A leucine on a loop of the target, a DUF3261 domain-containing protein from Idiomarina, lay against helices 1 and 2 of a 68-residue minibinder, next to the strands that formed most of the site. All structures and outcomes described here were predicted by computation, and none was checked by experiment.

Target sequence: MVMTILAGCQSLSGHSVQVPVADGSYQLQHSWPEKPVQLWQKVEWQKGQQQRTFMVSAVFDNERLLLVALSPLGYELFRSEITQANGLSFKGSEAFDDARLALQVWADLQMALWPLDFVNSNLDGMSLQTTQTKRELWHNGQLLWSAANDDASLQRVIQNKSMGYQLVITTLEYELLETDDSNTE

Starting binder sequence: MTPQEVAEEVFRAIDVAERLVDSGKDRRLSKLRLRFFLRNLDEFFKGVDPKIKERAAEKIISLMEKLQ

A model of the two together, with the target as the first chain:
């Protein structure tokens, strides 16, 4: 009985990963261009009448992007890592063993959080428009994707209208890291 | 989920956290996860025998000490 040998990480091949967004695509970033950061967030996902809540731990620096999704009770659902050297990797629990989950999370997160010009450089044929507290993707007069900050509640609301879901993201912990601190210690 | 079922799921999550702590990998995530468990312990064990909650707290604290 040798079925446990599959403990390795699943990796999506290639260093250039494009994710469908609206009528185009977004090429995932492989590094974080600002001071390294750690985030601990609650995410409330809603699509139609379906709702789910999960927690996200993220650590970003110029060499490595790490994202870990957990249930509200702290059970790890999946993790994904992006590095310059190895591209995107993914490992999910049995119920969440689908790397496509990570692609959508990465795209929404990067489009919401990366500096605007980095995001626009990676969008195919489109660009985000900015207002005071919003990033918006418009095509043919229709709003297809948006991210808005609400400083009073420390929330960011992402609406992915082309895929029909909303994320309400509450940042519970935010920590700027020294360059060397982005490693596991 | 019943209160007992929630508590059981939390203990399973703590077991996973223990294996990660013992592996030496992801120490920053381990600290965040254990702190999350402690901060939410009363809610996770709402409606469950307080001695069970105390057992979970002792385990979490023990794991946090390994990360010091």
């Amino acid at each position: 009985m040798v079925m446990t040998i599959l403990a390795g990480c699943q990796s999506l091949s290639g260093h250039s990963v494009q994710v469908p967004v609206a009528d185009g695509s977004y090429q995932l970033q492989h590094s974080w261009p600002e001071k390294p950061v750690q985030l601990w967030q609650k995410v409330e996902w809603q699509k139609g009448q379906q709702q789910r809540t999960f927690m996200v731990s993220a650590v970003f620096d110029n060499e490595r992007l790490l994202l870990v999704a957990l249930s509200p009770l702290g059970y790890e659902l999946f993790r994904s890592e992006i590095t310059q050297a190895n591209g995107l990797s993914f490992k999910g629990s049995e119920a969440f063993d689908d790397a496509r989950l990570a692609l959508q999370v990465w795209a929404d997160l990067q489009m919401a959080l990366w500096p605007l010009d980095f995001v626009n450089s990676n969008l195919d044929g489109m660009s985000l428009q900015t207002t005071q507290t919003k990033r918006e993707l418009w095509h043919n007069g229709q709003l297809l994707w948006s991210a808005a900050n609400d400083d009073a509640s420390l929330q960011r609301v992402i609406q992915n209208k082309s895929m029909g879901y909303q994320l309400v993201i509450t940042t519970l912990e935010y920590e700027l890291l020294e360059t060397d601190d982005s490693n596991t210690e | 989920m019943t209160p007992q079922e929630v508590a059981e799921e939390v203990f399973r999550a703590i077991d996973v956290a223990e294996r990660l702590v013992d592996s030496g990998k992801d120490r920053r995530l381990s600290k965040l996860r254990l702190r999350f468990f402690l901060r939410n312990l009363d809610e996770f064990f709402k409606g469950v025998d307080p001695k069970i909650k105390e057992r979970a707290a002792e385990k979490i604290i023990s794991l946090m000490e390994k990360l010091q």

In the starting model, this leucine, target Leu73, touched binder Val6, Glu9, Val10 and Phe44, while binder helix 2 ran across the target strands. Each trial made one substitution in the binder and was ranked against the baseline, the best design up to that point.

Trial 1 tested Phe37Ser in helix 2, where the phenylalanine rested against target Gly74. The substitution was predicted to destabilize the complex and was not kept. The variant could not be placed on the target with confidence. A glycine leaves the backbone accessible to a flat ring, and serine was probably too small to cover it.

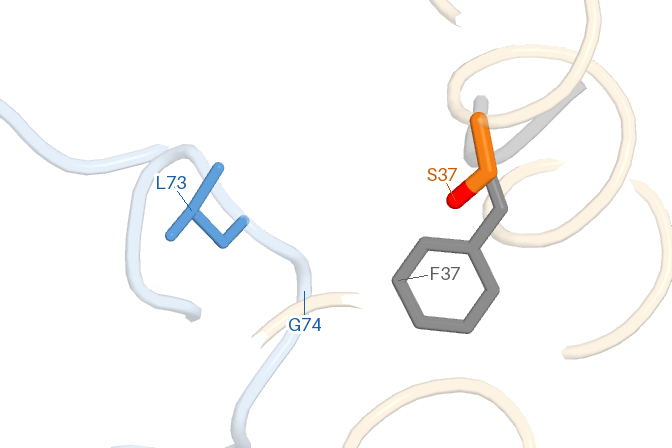
Phe37Ser near target Leu73 and Gly74, with the old side chain in gray, the new one in orange and target residues in blue. The close-ups each come from a single predicted structure, whose polar contacts are dashed; a bond that most other predictions lack is treated as absent in the text.

In trial 2, Leu32Gln replaced a helix 2 leucine that touched target Gln38. The calculation favored this variant, which became the baseline. The glutamine hydrogen-bonded to target Gln38, Ser57, Glu173 and the backbone of Leu39, and lay against Trp40. Binder Arg28 also gained a backbone hydrogen bond with target Gln38. The amide appeared to satisfy polar groups that leucine could only cover.

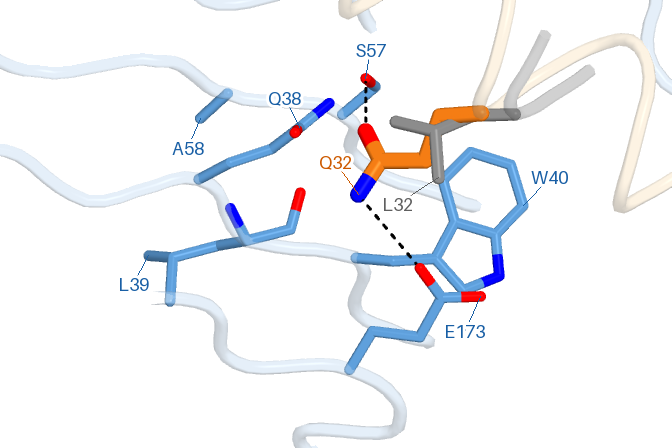
Leu32Gln with target Gln38, Leu39, Trp40, Ser57 and Glu173.

Trial 3 introduced Leu29Met one helical turn earlier, where the leucine now contacted target Ser57 and Leu66. Predicted stability was essentially unchanged, and the baseline stood. Methionine reached further, to target Ala58, Val59 and Val68, but its greater flexibility may have offset the added packing.

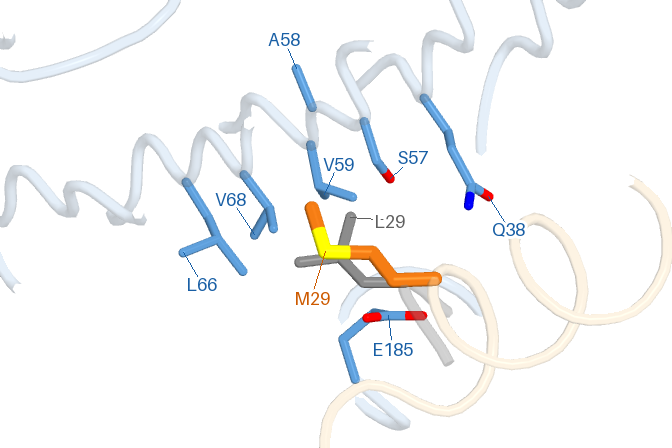
Leu29Met among target Ser57, Ala58, Val59, Leu66 and Val68.

Trial 4, Asp26Trp, altered the loop before helix 2, where the aspartate formed salt bridges with target Arg64 and Arg79. It was disfavored by the calculation. The tryptophan found no lasting contact, and the binder sat differently on the target, plausibly because a bulky neutral ring could not replace the charge pairing.

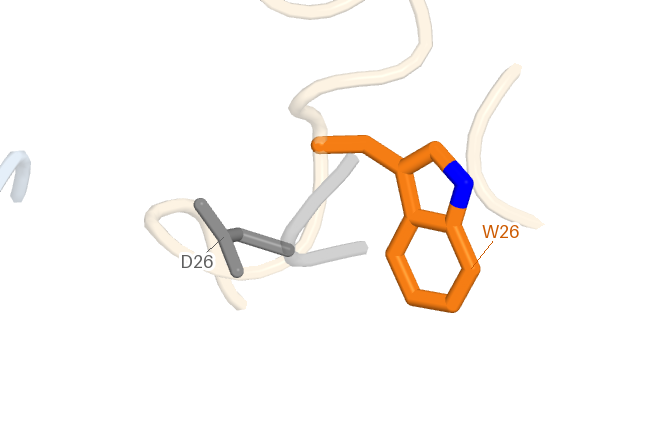
Asp26Trp, with the old binder superposed on the new pose and no target residue near enough to be drawn.

In trial 5, Gln32Met exchanged the amide that bonded to target Gln38, Leu39, Ser57 and Glu173 for a thioether. The complex was predicted to be destabilized, so glutamine stayed. Methionine still lay against target Gln38 and Trp40 but made no hydrogen bonds, and binder Arg28 lost its backbone bond with target Gln38 and its packing against Asp181. Together with trial 2, this suggested that hydrogen bonding mattered more here than nonpolar bulk.

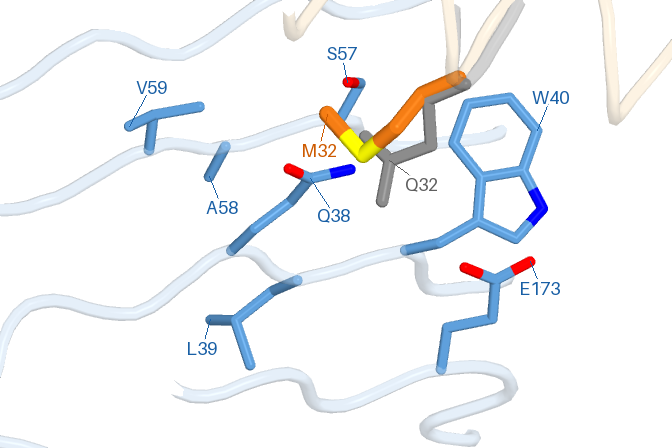
Gln32Met with target Gln38, Leu39, Trp40, Ser57 and Glu173.

Trial 6 tested Leu29His at the leucine adjoining target Ser57 and Leu66. The substitution was predicted to stabilize the complex greatly and was carried forward. Histidine hydrogen-bonded to target Ser57 and packed against Val68 and Leu70. Its ring probably suited a hydroxyl set among nonpolar side chains, supplying a polar partner that neither leucine nor methionine had offered.

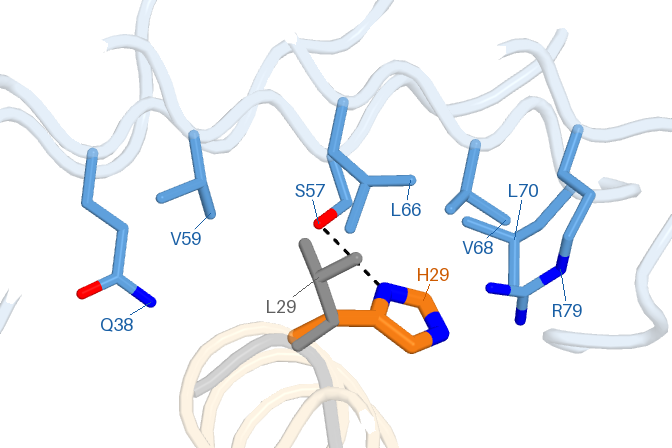
Leu29His beside target Ser57, Leu66, Val68 and Leu70.

In trial 7, Phe36Tyr added a hydroxyl to the helix 2 ring lodged among target Trp40, Met55, Pro72 and Gly74. The calculation was indifferent, and phenylalanine was retained. Tyrosine kept most of the packing and hydrogen-bonded to the backbone of target Pro72, but no longer touched Gly74. The new bond may only have repaid the cost of removing the hydroxyl from water.

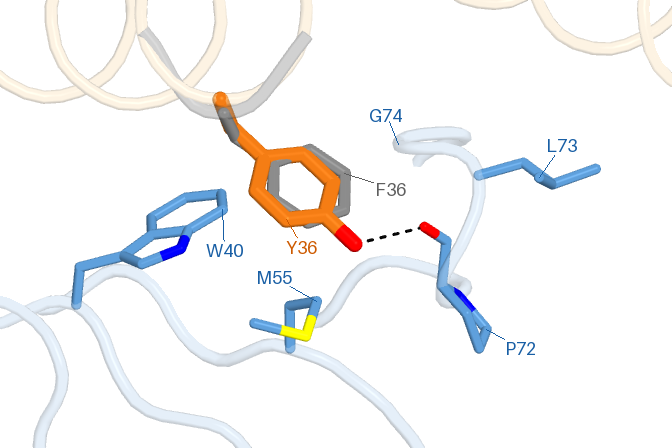
Phe36Tyr with target Trp40, Met55, Pro72 and Gly74.

Trial 8 made Arg28Lys near the start of helix 2, where the arginine lay against target Val59, Leu177 and Asp181. This was strongly disfavored by the calculation, and no reliable binding arrangement emerged. Since the charge was conserved, the reach or flat guanidinium group of arginine was the likely requirement.

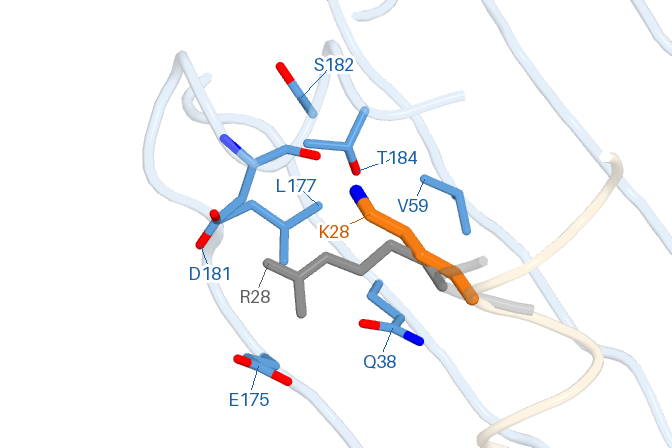
Arg28Lys, superposed on the earlier design's pose, near target Gln38, Val59, Leu177 and Asp181.

Asp26Gly, in trial 9, removed the side chain that paired with target Arg64 and Arg79 and touched Leu66. A large destabilization was predicted, and the binder's position became uncertain. Loss of the salt bridges, perhaps compounded by a looser loop, could account for this.

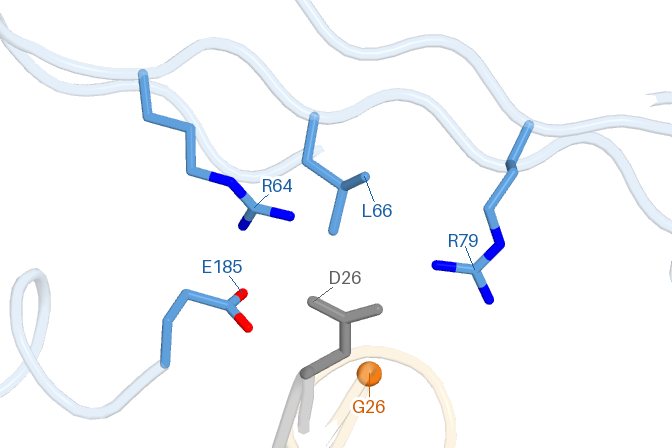
Asp26Gly, overlaid on the earlier design's pose, with target Arg64, Leu66 and Arg79.

Trial 10 placed Ala13Asp in helix 1, where the alanine met target Tyr75. The calculation heavily disfavored the variant and gave it no dependable placement. A carboxylate was probably costly to bury against the aromatic ring and nearby backbone without a compensating charge.

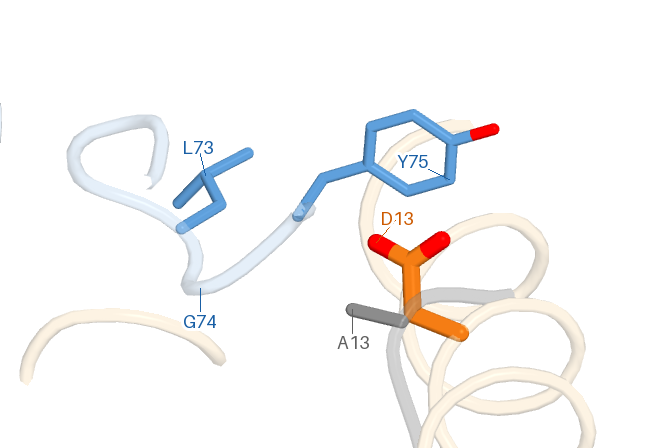
Ala13Asp, laid onto the earlier design's pose, beside target Leu73, Gly74 and Tyr75.

In trial 11, Lys25Asn changed a loop lysine that only grazed target Glu185. It was predicted to destabilize the complex markedly. Asparagine made no persistent target contact, and packing was lost between binder Arg28 and target Asp181 and between binder His29 and target Leu70. The lysine's own contact did not explain so large an effect, although altered loop geometry might.

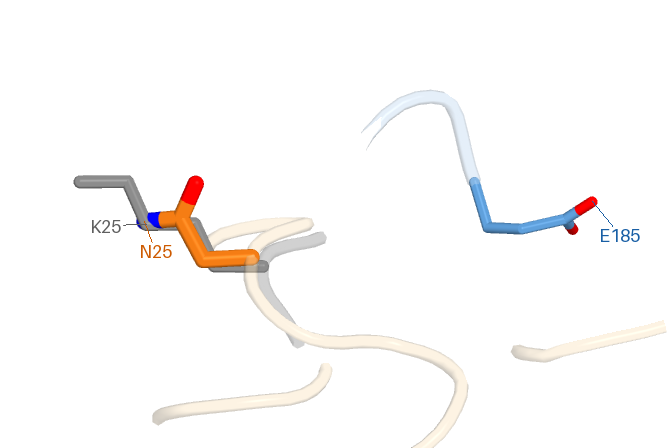
Lys25Asn and target Glu185.

Trial 12, Asp26Glu, lengthened the acidic side chain that engaged target Arg64, Arg79 and Leu66. The variant was strongly disfavored by the calculation. Glutamate preserved the salt bridges and packing, while binder His29 lost touch with target Leu70. These contacts explained little, but the extra methylene may have shifted the start of helix 2.

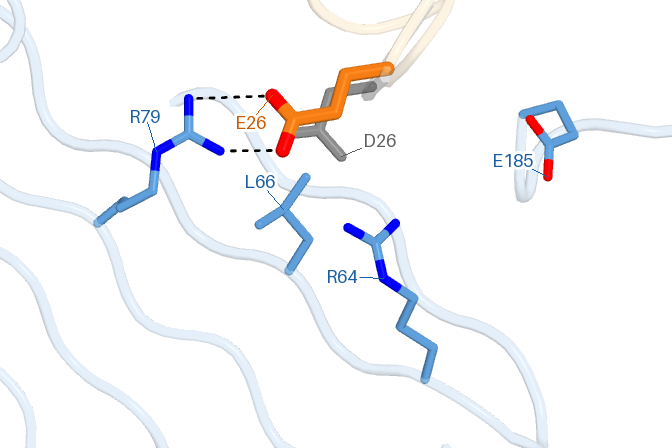
Asp26Glu with target Arg64, Leu66 and Arg79.

In trial 13, Ala13Phe put an aromatic ring on the alanine facing target Tyr75. The predicted result was a much less stable complex. Phenylalanine contacted target Leu73 as well as Tyr75, but binder Glu9 and Val10 lost their hold on target Leu73, suggesting that the ring crowded helix 1 away from the loop.

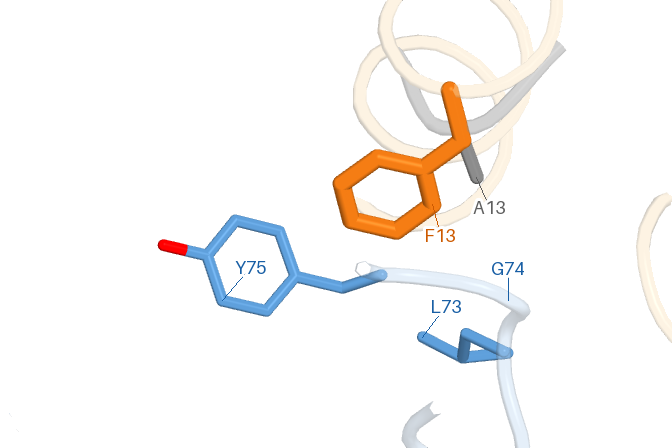
Ala13Phe beside target Leu73, Gly74 and Tyr75.

Trial 14 tested Ala13Asn at the same alanine against target Tyr75. It was favored by the calculation and joined Gln32 and His29 in the baseline. Asparagine hydrogen-bonded to the backbone of target Leu73 and lay against Gly74 and Tyr75, although binder Arg33 lost its salt bridge with target Glu76. A small neutral amide apparently engaged the backbone without the charge of aspartate or the bulk of phenylalanine.

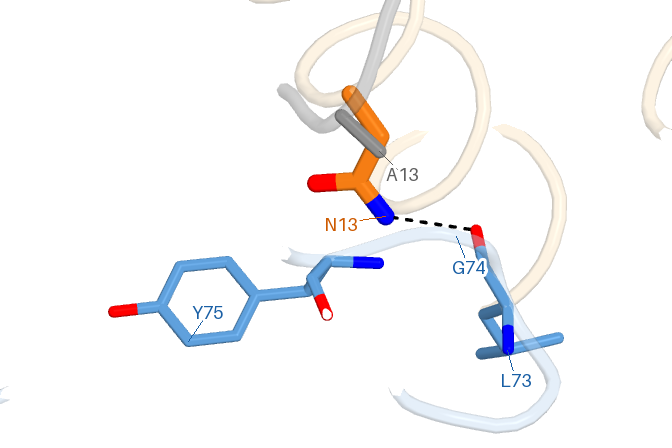
Ala13Asn beside target Leu73, Gly74 and Tyr75.

Trial 15 introduced Lys31Arg at a helix 2 position with no consistent target contact. The calculation favored neither residue, so lysine remained. Arginine formed a salt bridge with target Glu185, but binder Arg28 lost its hydrogen bond and packing with target Asp181, and these changes may have cancelled.

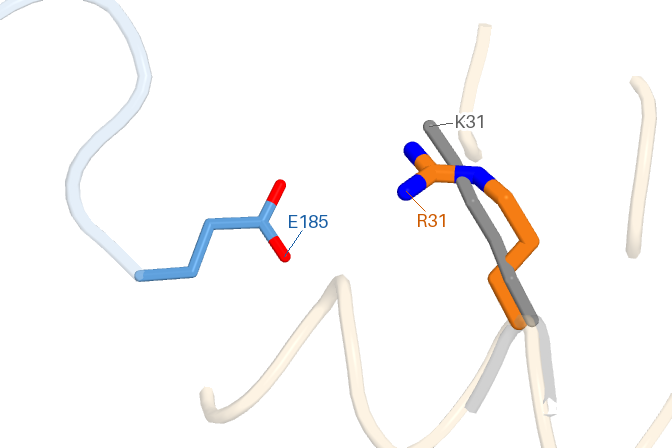
Lys31Arg and target Glu185.

In trial 16, Arg35Lys replaced a helix 2 arginine paired with target Glu173. Predicted stability stayed about level, and the baseline was kept. Lysine made the same salt bridge, suggesting that positive charge sufficed here, unlike at binder position 28.

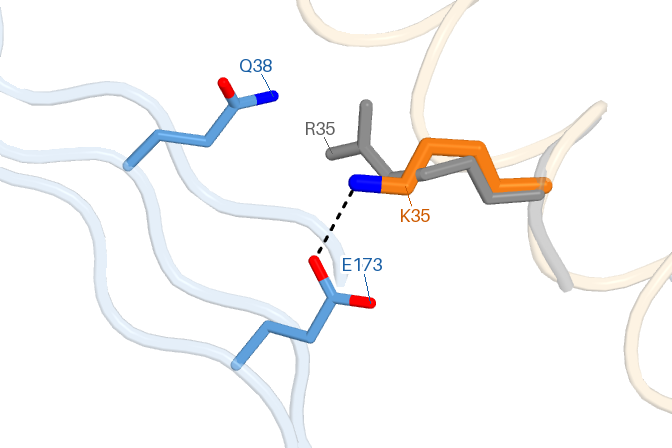
Arg35Lys with target Gln38 and Glu173.

Trial 17, Ser30Val, changed a helix 2 serine that had no regular partner on the target. It was neutral in the calculation and was not adopted. Valine likewise found no partner. Binder Arg33 regained its salt bridge with target Glu76, but approached the like-charged Arg79 and lost a hydrogen bond to the Gly74 backbone, while binder His29 lost contact with target Leu70. These indirect effects may have balanced out.

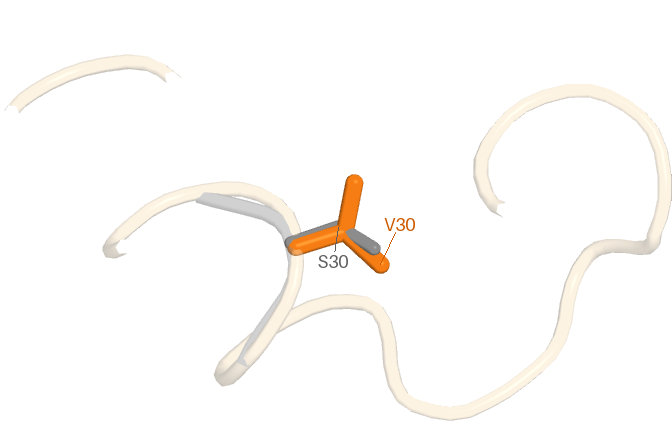
Ser30Val, with no target residue near enough to be drawn.

The best design overall was Ala13Asn+Leu29His+Leu32Gln, the baseline from trial 14. The calculation strongly favored it over the starting binder, and its interface was predicted with confidence.

Final binder sequence: MTPQEVAEEVFRNIDVAERLVDSGKDRRHSKQRLRFFLRNLDEFFKGVDPKIKERAAEKIISLMEKLQ

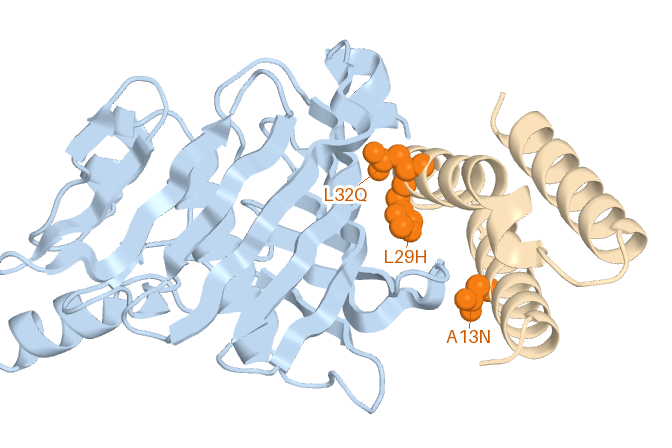
The whole final complex, with the target in pale blue, the binder in pale orange and the side chains of Ala13Asn+Leu29His+Leu32Gln as orange spheres.

The predictions favored neutral polar side chains that both packed and hydrogen-bonded. These were histidine at binder position 29 against target Ser57, which gave the largest gain, glutamine at 32 against target Gln38, Leu39 and Ser57, and asparagine at 13 against the backbone of target Leu73. They also favored aspartate at binder position 26, facing target Arg64 and Arg79, arginine at 28, and lysine at 25, the last for unclear reasons. Binder position 35 accepted arginine or lysine opposite target Glu173, and position 36 accepted phenylalanine or tyrosine. Binder Phe37 covered target Gly74, while binder Val6, Glu9, Val10 and Phe44, which were never varied, surrounded target Leu73. The predictions argued against negative charge or a large ring at binder position 13, leucine or methionine at 29 and 32, serine at 37, and even charge-conserving substitutions at 26 and 28.